# A nanobody against immunity protein 53

The target was immunity protein 53 of a polymorphic toxin system, from the Terrabacteria group.

Target sequence: MIERRFLPLADIWDDHAPGALTWLQGWYATQCDGDWEHGYGVRIETLDNPGWRVRIDLAGTGWAASSIASMELHRSDHDWISVQASVGEFDAACGPLNLGEVLHHFRLLVDGPPRLPD

Starting nanobody, numbered sequentially along the chain: EVQLVESGGGVVQPGGSLRLSCAASGFTFNSVYDVWYRQAAGIERELIATIAIYGGMRYVDSVKGRFTISRDNSENTMYLQMNSLRAEDTGLYYCARQYSVDTDDLYWGQGTLVTVSS

The two are predicted to dock like this:
Amino acid sequence: MIERRFLPLADIWDDHAPGALTWLQGWYATQCDGDWEHGYGVRIETLDNPGWRVRIDLAGTGWAASSIASMELHRSDHDWISVQASVGEFDAACGPLNLGEVLHHFRLLVDGPPRLPD
Amino acid sequence: EVQLVESGGGVVQPGGSLRLSCAASGFTFNSVYDVWYRQAAGIERELIATIAIYGGMRYVDSVKGRFTISRDNSENTMYLQMNSLRAEDTGLYYCARQYSVDTDDLYWGQGTLVTVSS
Repeated sequence: MIERRFLPLADIWDDHAPGALTWLQGWYATQCDGDWEHGYGVRIETLDNPGWRVRIDLAGTGWAASSIASMELHRSDHDWISVQASVGEFDAACGPLNLGEVLHHFRLLVDGPPRLPD
Repeated sequence: EVQLVESGGGVVQPGGSLRLSCAASGFTFNSVYDVWYRQAAGIERELIATIAIYGGMRYVDSVKGRFTISRDNSENTMYLQMNSLRAEDTGLYYCARQYSVDTDDLYWGQGTLVTVSS
């Protein structure tokens, strides 16, 4: 029996959902080759909005040529995401409780849409 | 409220082409993940194609090479280009769109009918 239900991204990523932080750690470790991590990396810092900024270097990775579309989502003053249009870098900001959501946007860039049934 | 409207269905001969559209109203921002489903009479609904905001497209094997999903973020619209249509592609085609990576904000259209017959 093939189930044809539309599945939200969070449900489809369940077998990959050790959590956003653990997923990011795995991605980072895969990029580390003795050279990349000496000049490139992941920067996560707080903003006085309040919020977070996430910048992830893509140069020297399989996503170096990715052209990242901008994305803006404002649900409330403390619940928002901003992904900057960019090449060679993932650059996003968010509200104080949206850090995991931003990391899932990065995962969507890296992994693409979920695998389809069969 | 949010509304999705599919259009572009019709009657075509085998080997023909159709382009389906899925237009959204009531949003001020783009979806992050979009899908097309289809349902033939007496068969369960089948998810056939997906596209993510940052790129990446997936298709079930039965439509690979014949169907192309795409999106126009400036128009908040997605499309399904269907080429080399076959009788077995006959069915009701639905779009669904997700507007957050972490929430189950699933929005569905009403469907557009595609009939492939001699």

All structures and binding outcomes here were predicted computationally, and none was measured.

## Y33->E

With Y33->E in CDR1, the nanobody was far less likely to bind, by the model. Binder Y33 had rested against target L9, P113 and P114, whereas the mutant could not be placed reliably on the target. Glutamate probably suited this nonpolar patch poorly, since it removed a broad ring and introduced a charge that is costly to bury. The starting design remained the reference, the best design so far.

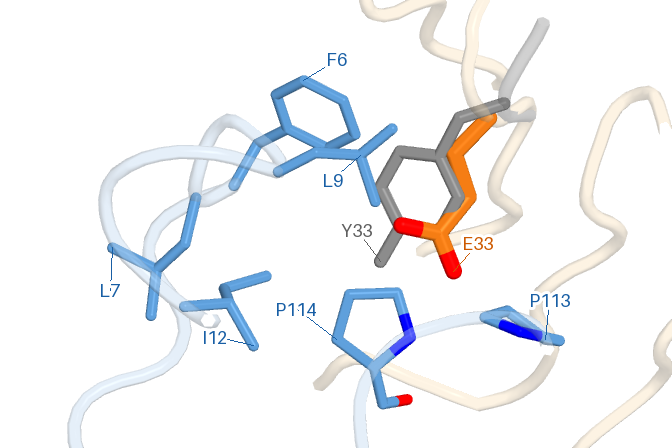
Y33->E overlaid on the reference pose, with the old side chain gray, the new one orange, and target residues including L9, P113 and P114 blue. Throughout, dashed lines are the polar contacts of just the one model drawn; the text goes by what most predictions agree on, which may be fewer bonds.

## Y54->F + R58->K

Predicted binding was sharply reduced by Y54->F + R58->K, both in CDR2. Binder Y54 had nestled among target I68, V83, H105, L108 and L109, forming a hydrogen bond to H105. Binder R58 had lain along target P113 to L116 and hydrogen-bonded to the backbone of D111, P113 and P114. Although an aromatic ring and a positive charge were retained, no dependable pose emerged. Either substitution could have been responsible.

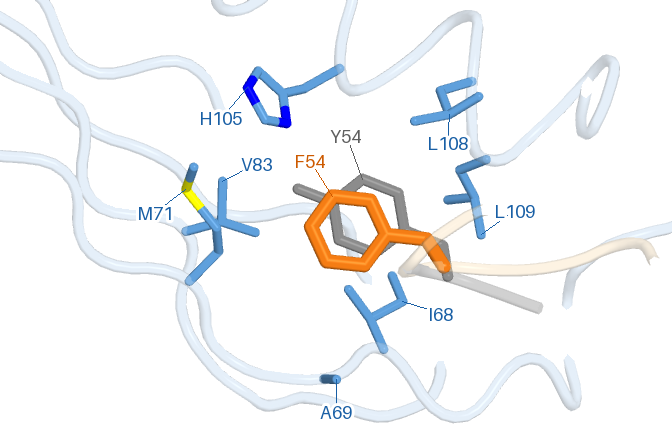
Y54->F overlaid on the reference pose, near target I68, V83, H105 and L109.

## V101->K + D104->V

The modelled interface deteriorated greatly with the CDR3 pair V101->K + D104->V. Binder V101 had contacted target E101, H104 and H105, while binder D104 had sat against target P8, near the like charge of D11. The exchange looked electrostatically reasonable, adding a cation near one target acid and removing an anion near another. Yet the mutant had no credible binding mode, so the contacts could not show which substitution did the harm.

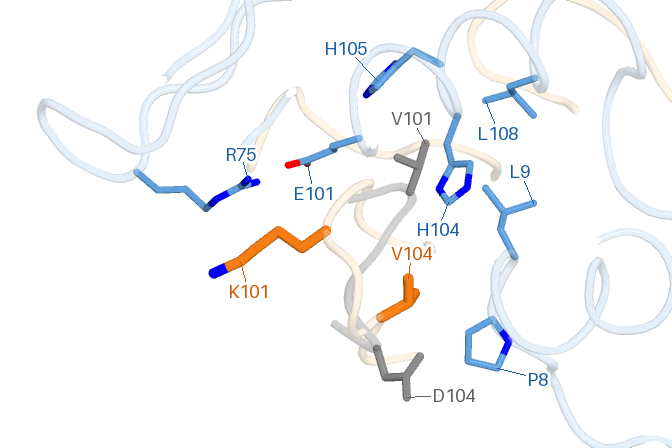
V101->K + D104->V overlaid on the reference pose, near target P8, E101, H104 and H105.

## V101->S + L106->T

The CDR3 substitutions V101->S + L106->T were expected to hurt binding. Serine only grazed target E101 and H104, where valine had made firm contact. Binder T106 settled against target L9, whereas leucine had just brushed F6.

The nanobody shifted, bringing its V35 onto target L9 but losing hydrogen bonds from binder R58, S100 and D102 to the target's P114 backbone, E101 and H104, respectively. Reduced nonpolar bulk at binder position 101 may have loosened the loop, though its effect was not isolated.

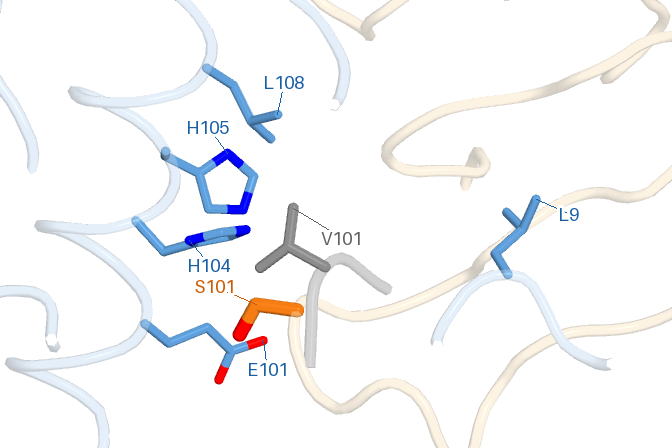
V101->S beside target L9, E101, H104 and H105.

## Y54->F + L106->T

Combining Y54->F in CDR2 with L106->T in CDR3 made binding much less likely, by the model. The mutant's position on the target was uncertain. Phenylalanine could not supply the hydrogen bond from binder Y54 to target H105, while binder L106 had only a marginal contact with target F6 to lose. This made position 54 the likelier cause, without proving it.

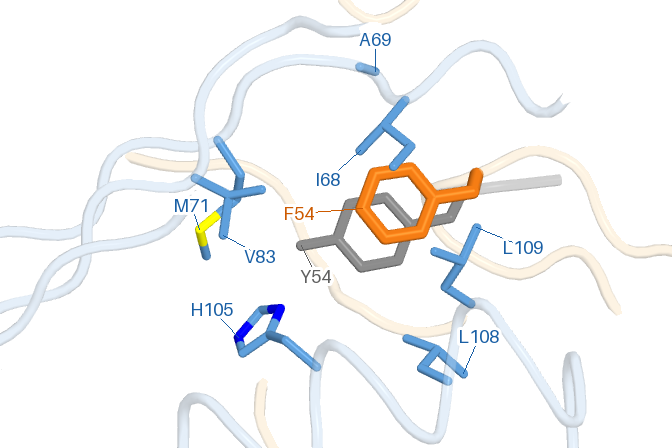
Y54->F superimposed on the reference pose, among target I68, V83, H105 and L108.

## Q98->Y

Q98->Y in CDR3 reduced predicted binding. The glutamine had leaned on target P8 and formed a hydrogen bond to the backbone of L9. Tyrosine lay against L9 but kept neither interaction, and binder R58 lost both its packing and its backbone hydrogen bond with target P114. The bulky ring apparently could not stand in for a flexible amide able to reach the target's main chain.

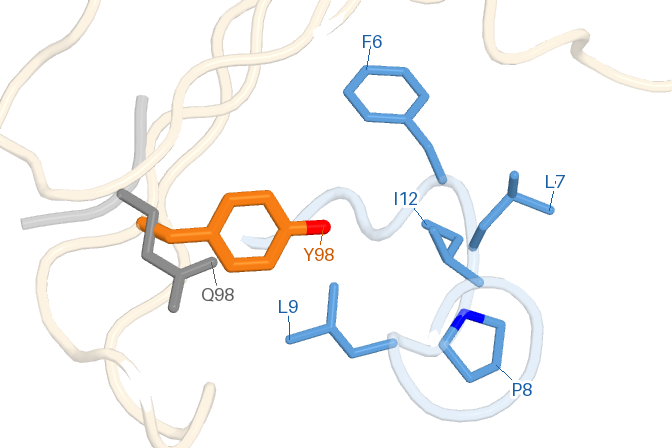
Q98->Y beside target F6, P8 and L9.

## V32->T + L106->I

The modelled interface deteriorated with V32->T + L106->I, in CDR1 and CDR3. Binder V32 had been in faint contact with target M71, H105 and L108, and threonine still skimmed H105 and L108. Isoleucine at binder position 106 engaged target L7 and L9.

As the pose moved, binder Y37 and A52 gained contacts with target P8 and G112, respectively, but binder V101 left target H105. The added packing evidently did not compensate for what was disturbed, and neither substitution could be blamed alone.

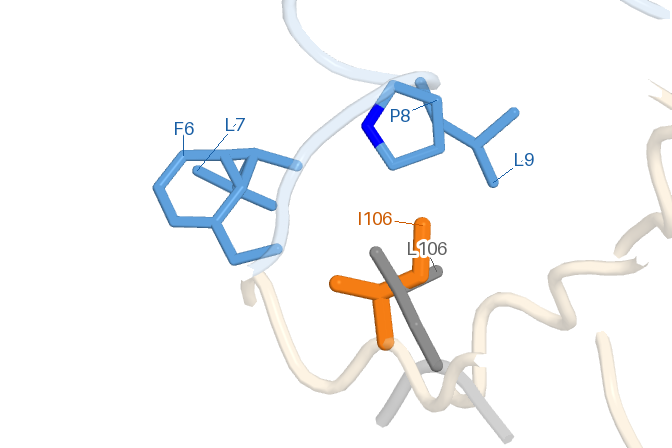
L106->I beside target F6, L7, P8 and L9.

## Y33->F

Predicted binding was essentially unchanged by Y33->F in CDR1. Phenylalanine covered target L9, P113 and P114 as tyrosine had, although binder S100 lost its hydrogen bond to target E101. Taken with the glutamate mutant, this suggested that the patch needed the ring's nonpolar surface and had little use for the hydroxyl. The substitution was not carried forward.

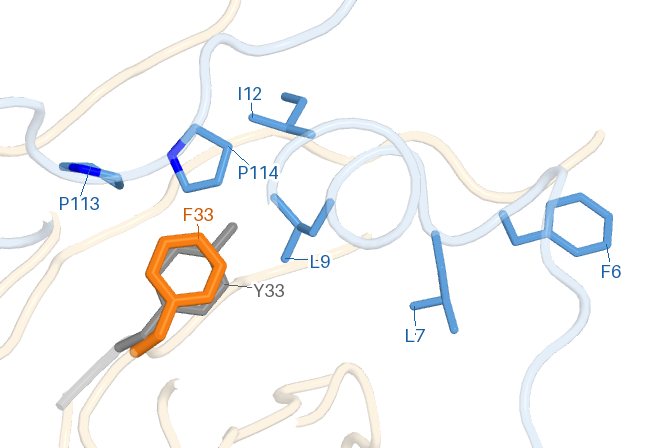
Y33->F beside target L9, P113 and P114.

## Y54->F

On its own, Y54->F in CDR2 was expected to hurt binding severely. The ring that had fitted among target I68, V83, H105, L108 and L109 was still present, but no trustworthy complex was obtained. Only the hydroxyl had been removed, which pointed to its hydrogen bond with target H105 as an anchor. This substitution could have accounted for the losses in both earlier pairs that contained it.

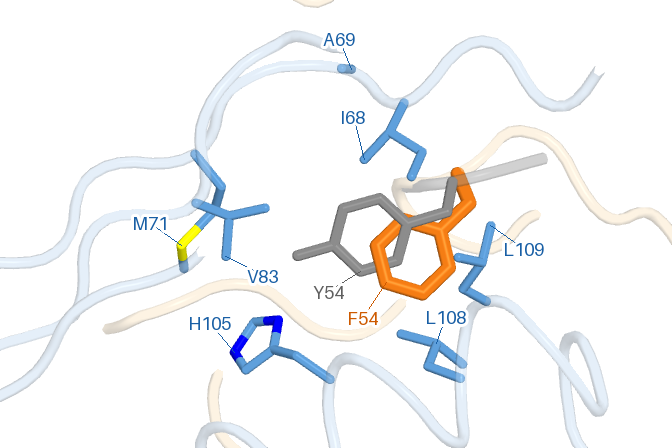
Y54->F laid onto the reference pose, with target I68, M71, V83 and H105.

## F29->E + R58->K

The mutant F29->E + R58->K, altered in CDR1 and CDR2, was far less likely to bind, by the model. Binder F29 had touched target L73, and binder R58 had gripped the target backbone at D111, P113 and P114. No reliable arrangement replaced these contacts. Lysine may have been unable to reproduce the spread of hydrogen bonds from arginine's guanidinium group, but the new glutamate could also have contributed.

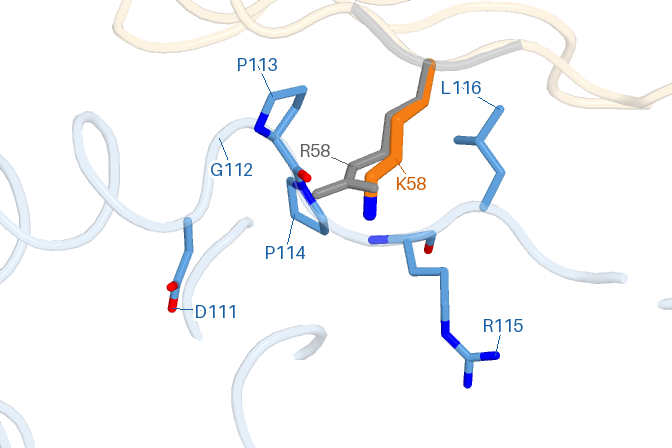
R58->K overlaid on the reference pose, along target D111 to L116.

## R58->H

Predicted binding fell steeply with R58->H in CDR2. Arginine had stretched along target P113 to L116 while donating hydrogen bonds to the backbone, and the histidine mutant could not be positioned with any certainty. Histidine is shorter and mostly neutral, so it probably lacked both the reach and the donors that this proline-rich loop required.

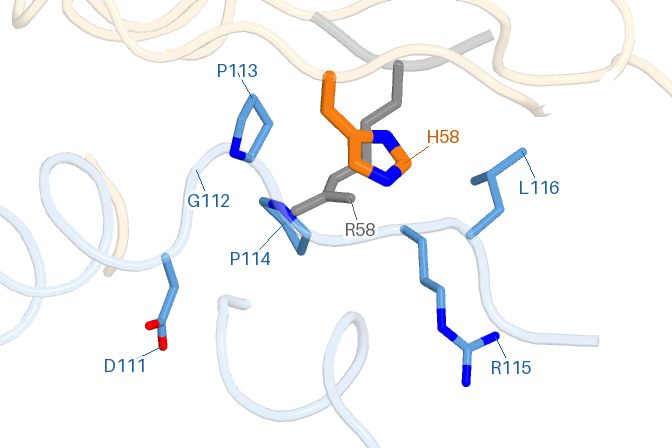
R58->H beside target D111, P113, P114 and L116.

## L106->V

L106->V in CDR3 improved predicted binding, and the mutant became the new reference. The contacts did not explain the gain. A glancing contact with target F6 gave way to an equally light one with I2, and binder R58 lost its packing against target P114. A smaller, beta-branched residue may have suited the loop's conformation, although threonine and isoleucine, also beta-branched, had appeared only in pairs and offered no clean comparison.

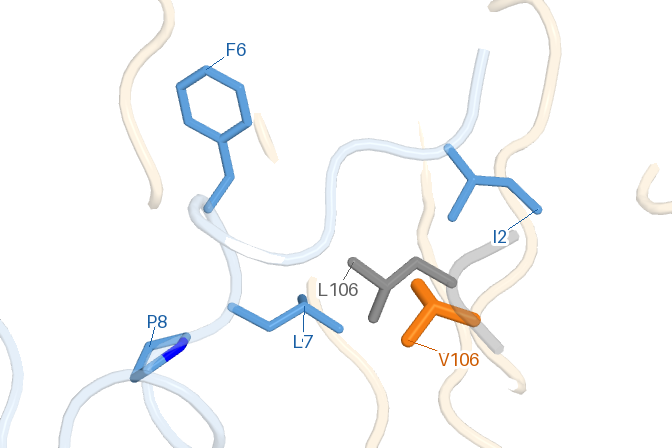
L106->V beside target I2, F6, L7 and P8.

## F29->K + Y107->V

Added to the reference carrying V106, F29->K + Y107->V improved the modelled interface. Binder F29 in CDR1 gave up its contact with target L73, and binder Y107 in CDR3 its slight touch on target I2. Neither replacement engaged the target consistently.

The gains appeared elsewhere. Binder N30 formed a hydrogen bond to the backbone of target S70, while binder V32 and V35 closed onto target M71 and F6, respectively. Removing peripheral aromatic rings may have let the loops settle, though credit could not be divided between the substitutions. Both joined V106 in the new reference.

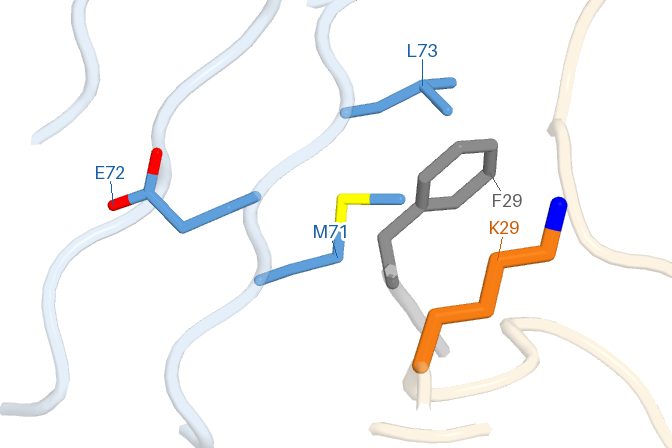
F29->K beside target M71, E72 and L73.

## D104->L

D104->L in CDR3 left predicted binding about the same. In the current reference, binder D104 formed a salt bridge with target R5, and leucine exchanged this for nonpolar contact with F6 and L7. Binder W108 also reached target F6, while binder T50 lost target L116. The gains and losses seemed to balance, and the reference kept its aspartate.

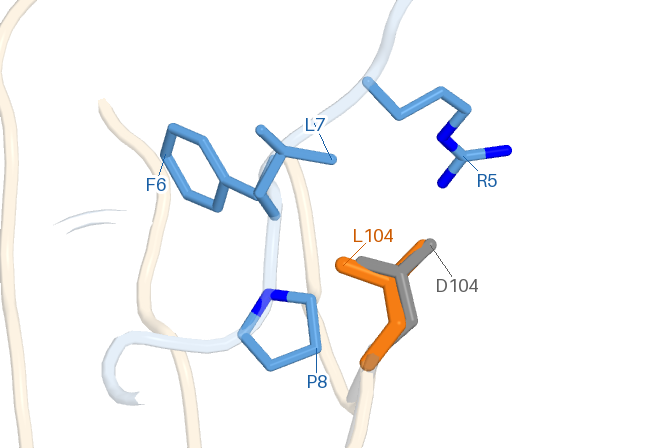
D104->L beside target R5, F6 and L7.

## Y54->F in the updated reference

In the background of K29, V106 and V107, Y54->F greatly reduced predicted binding. Binder Y54 had still occupied the site lined by target I68, V83, L108 and L109, with its hydrogen bond to H105, and phenylalanine again yielded no convincing pose. The improvements elsewhere had apparently not relieved the dependence on this hydroxyl, and tyrosine was retained.

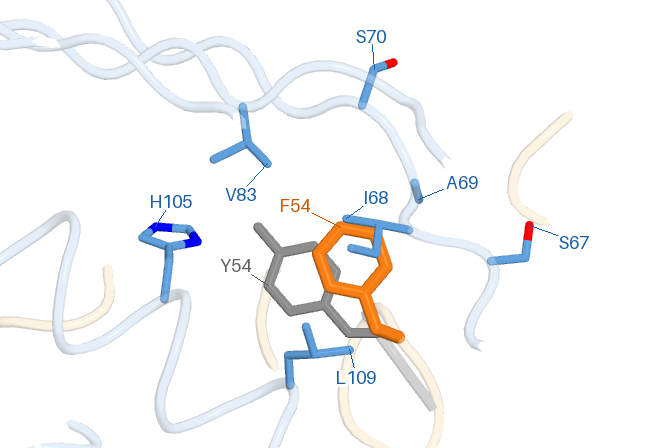
Y54->F overlaid on the reference pose, near target I68, S70, V83 and H105.

## D102->N

With D102->N in CDR3, the nanobody was about as likely to bind as before, by the model. Aspartate had hydrogen-bonded to target H104 while pressing against the like-charged E101. Asparagine lost both contacts and only brushed target R75. Binder N30 also lost its bond to target S70, and binder T50 and I53 parted from target L116 and A69. Relief of charge repulsion may have offset these losses. The substitution was not adopted.

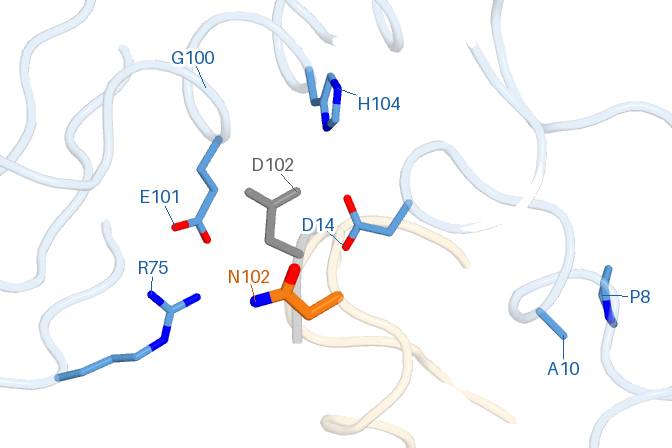
D102->N beside target R75, E101 and H104.

## G56->P + D104->T

G56->P + D104->T, in CDR2 and CDR3, was expected to hurt binding badly. Binder G56 had lightly touched target P113, and binder D104 had paired with target R5. The mutant gave no well-defined complex. Proline restricts the backbone far more than glycine and may have distorted the loop bearing binder Y54 and R58. The tolerance of leucine at binder position 104 supported that reading, but did not clear threonine.

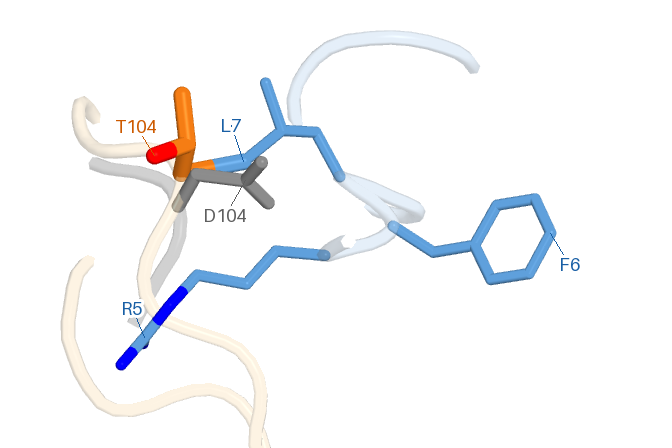
D104->T overlaid on the reference pose, near target R5, F6 and L7.

## The resulting design

The best design carried F29->K + L106->V + Y107->V. It was far more likely to bind than the starting nanobody, by the model, although its interface was predicted with only moderate confidence.

Final sequence: EVQLVESGGGVVQPGGSLRLSCAASGFTKNSVYDVWYRQAAGIERELIATIAIYGGMRYVDSVKGRFTISRDNSENTMYLQMNSLRAEDTGLYYCARQYSVDTDDVVWGQGTLVTVSS

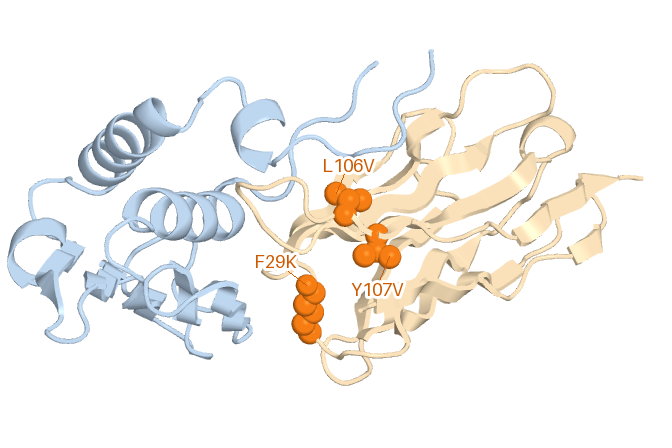
The whole final complex, with the target pale blue, the binder pale orange and the side chains of F29->K + L106->V + Y107->V as orange spheres.

## What the predictions favored

The clearest preferences lay in CDR2. The predictions favored tyrosine at binder position 54, with its ring in a largely hydrophobic site and its hydroxyl available to target H105. At position 58 they favored arginine, which reached the target backbone at D111 and P113. In CDR1, position 33 accepted either tyrosine or phenylalanine against target L9, P113 and P114.

In CDR3, the predictions favored glutamine over tyrosine at binder position 98 and valine over leucine at 106. In the final complex, both Q98 and V106 lay against target F6. Valine also appeared preferable at binder position 101, beside target L9, H104 and H105, though that evidence came only from paired substitutions. The binder's periphery was more permissive: position 102 tolerated asparagine, 104 tolerated leucine, and 29 and 107 together fared better as lysine and valine than as aromatic residues.

The changes to avoid, by the model, were an acid at binder position 33, loss of the hydroxyl at 54, histidine or possibly lysine at 58, and probably proline at 56. Overall, the predictions favored preserving the CDR2 hydrogen bonds and the nonpolar packing around them while adjusting residues at the edge of the interface.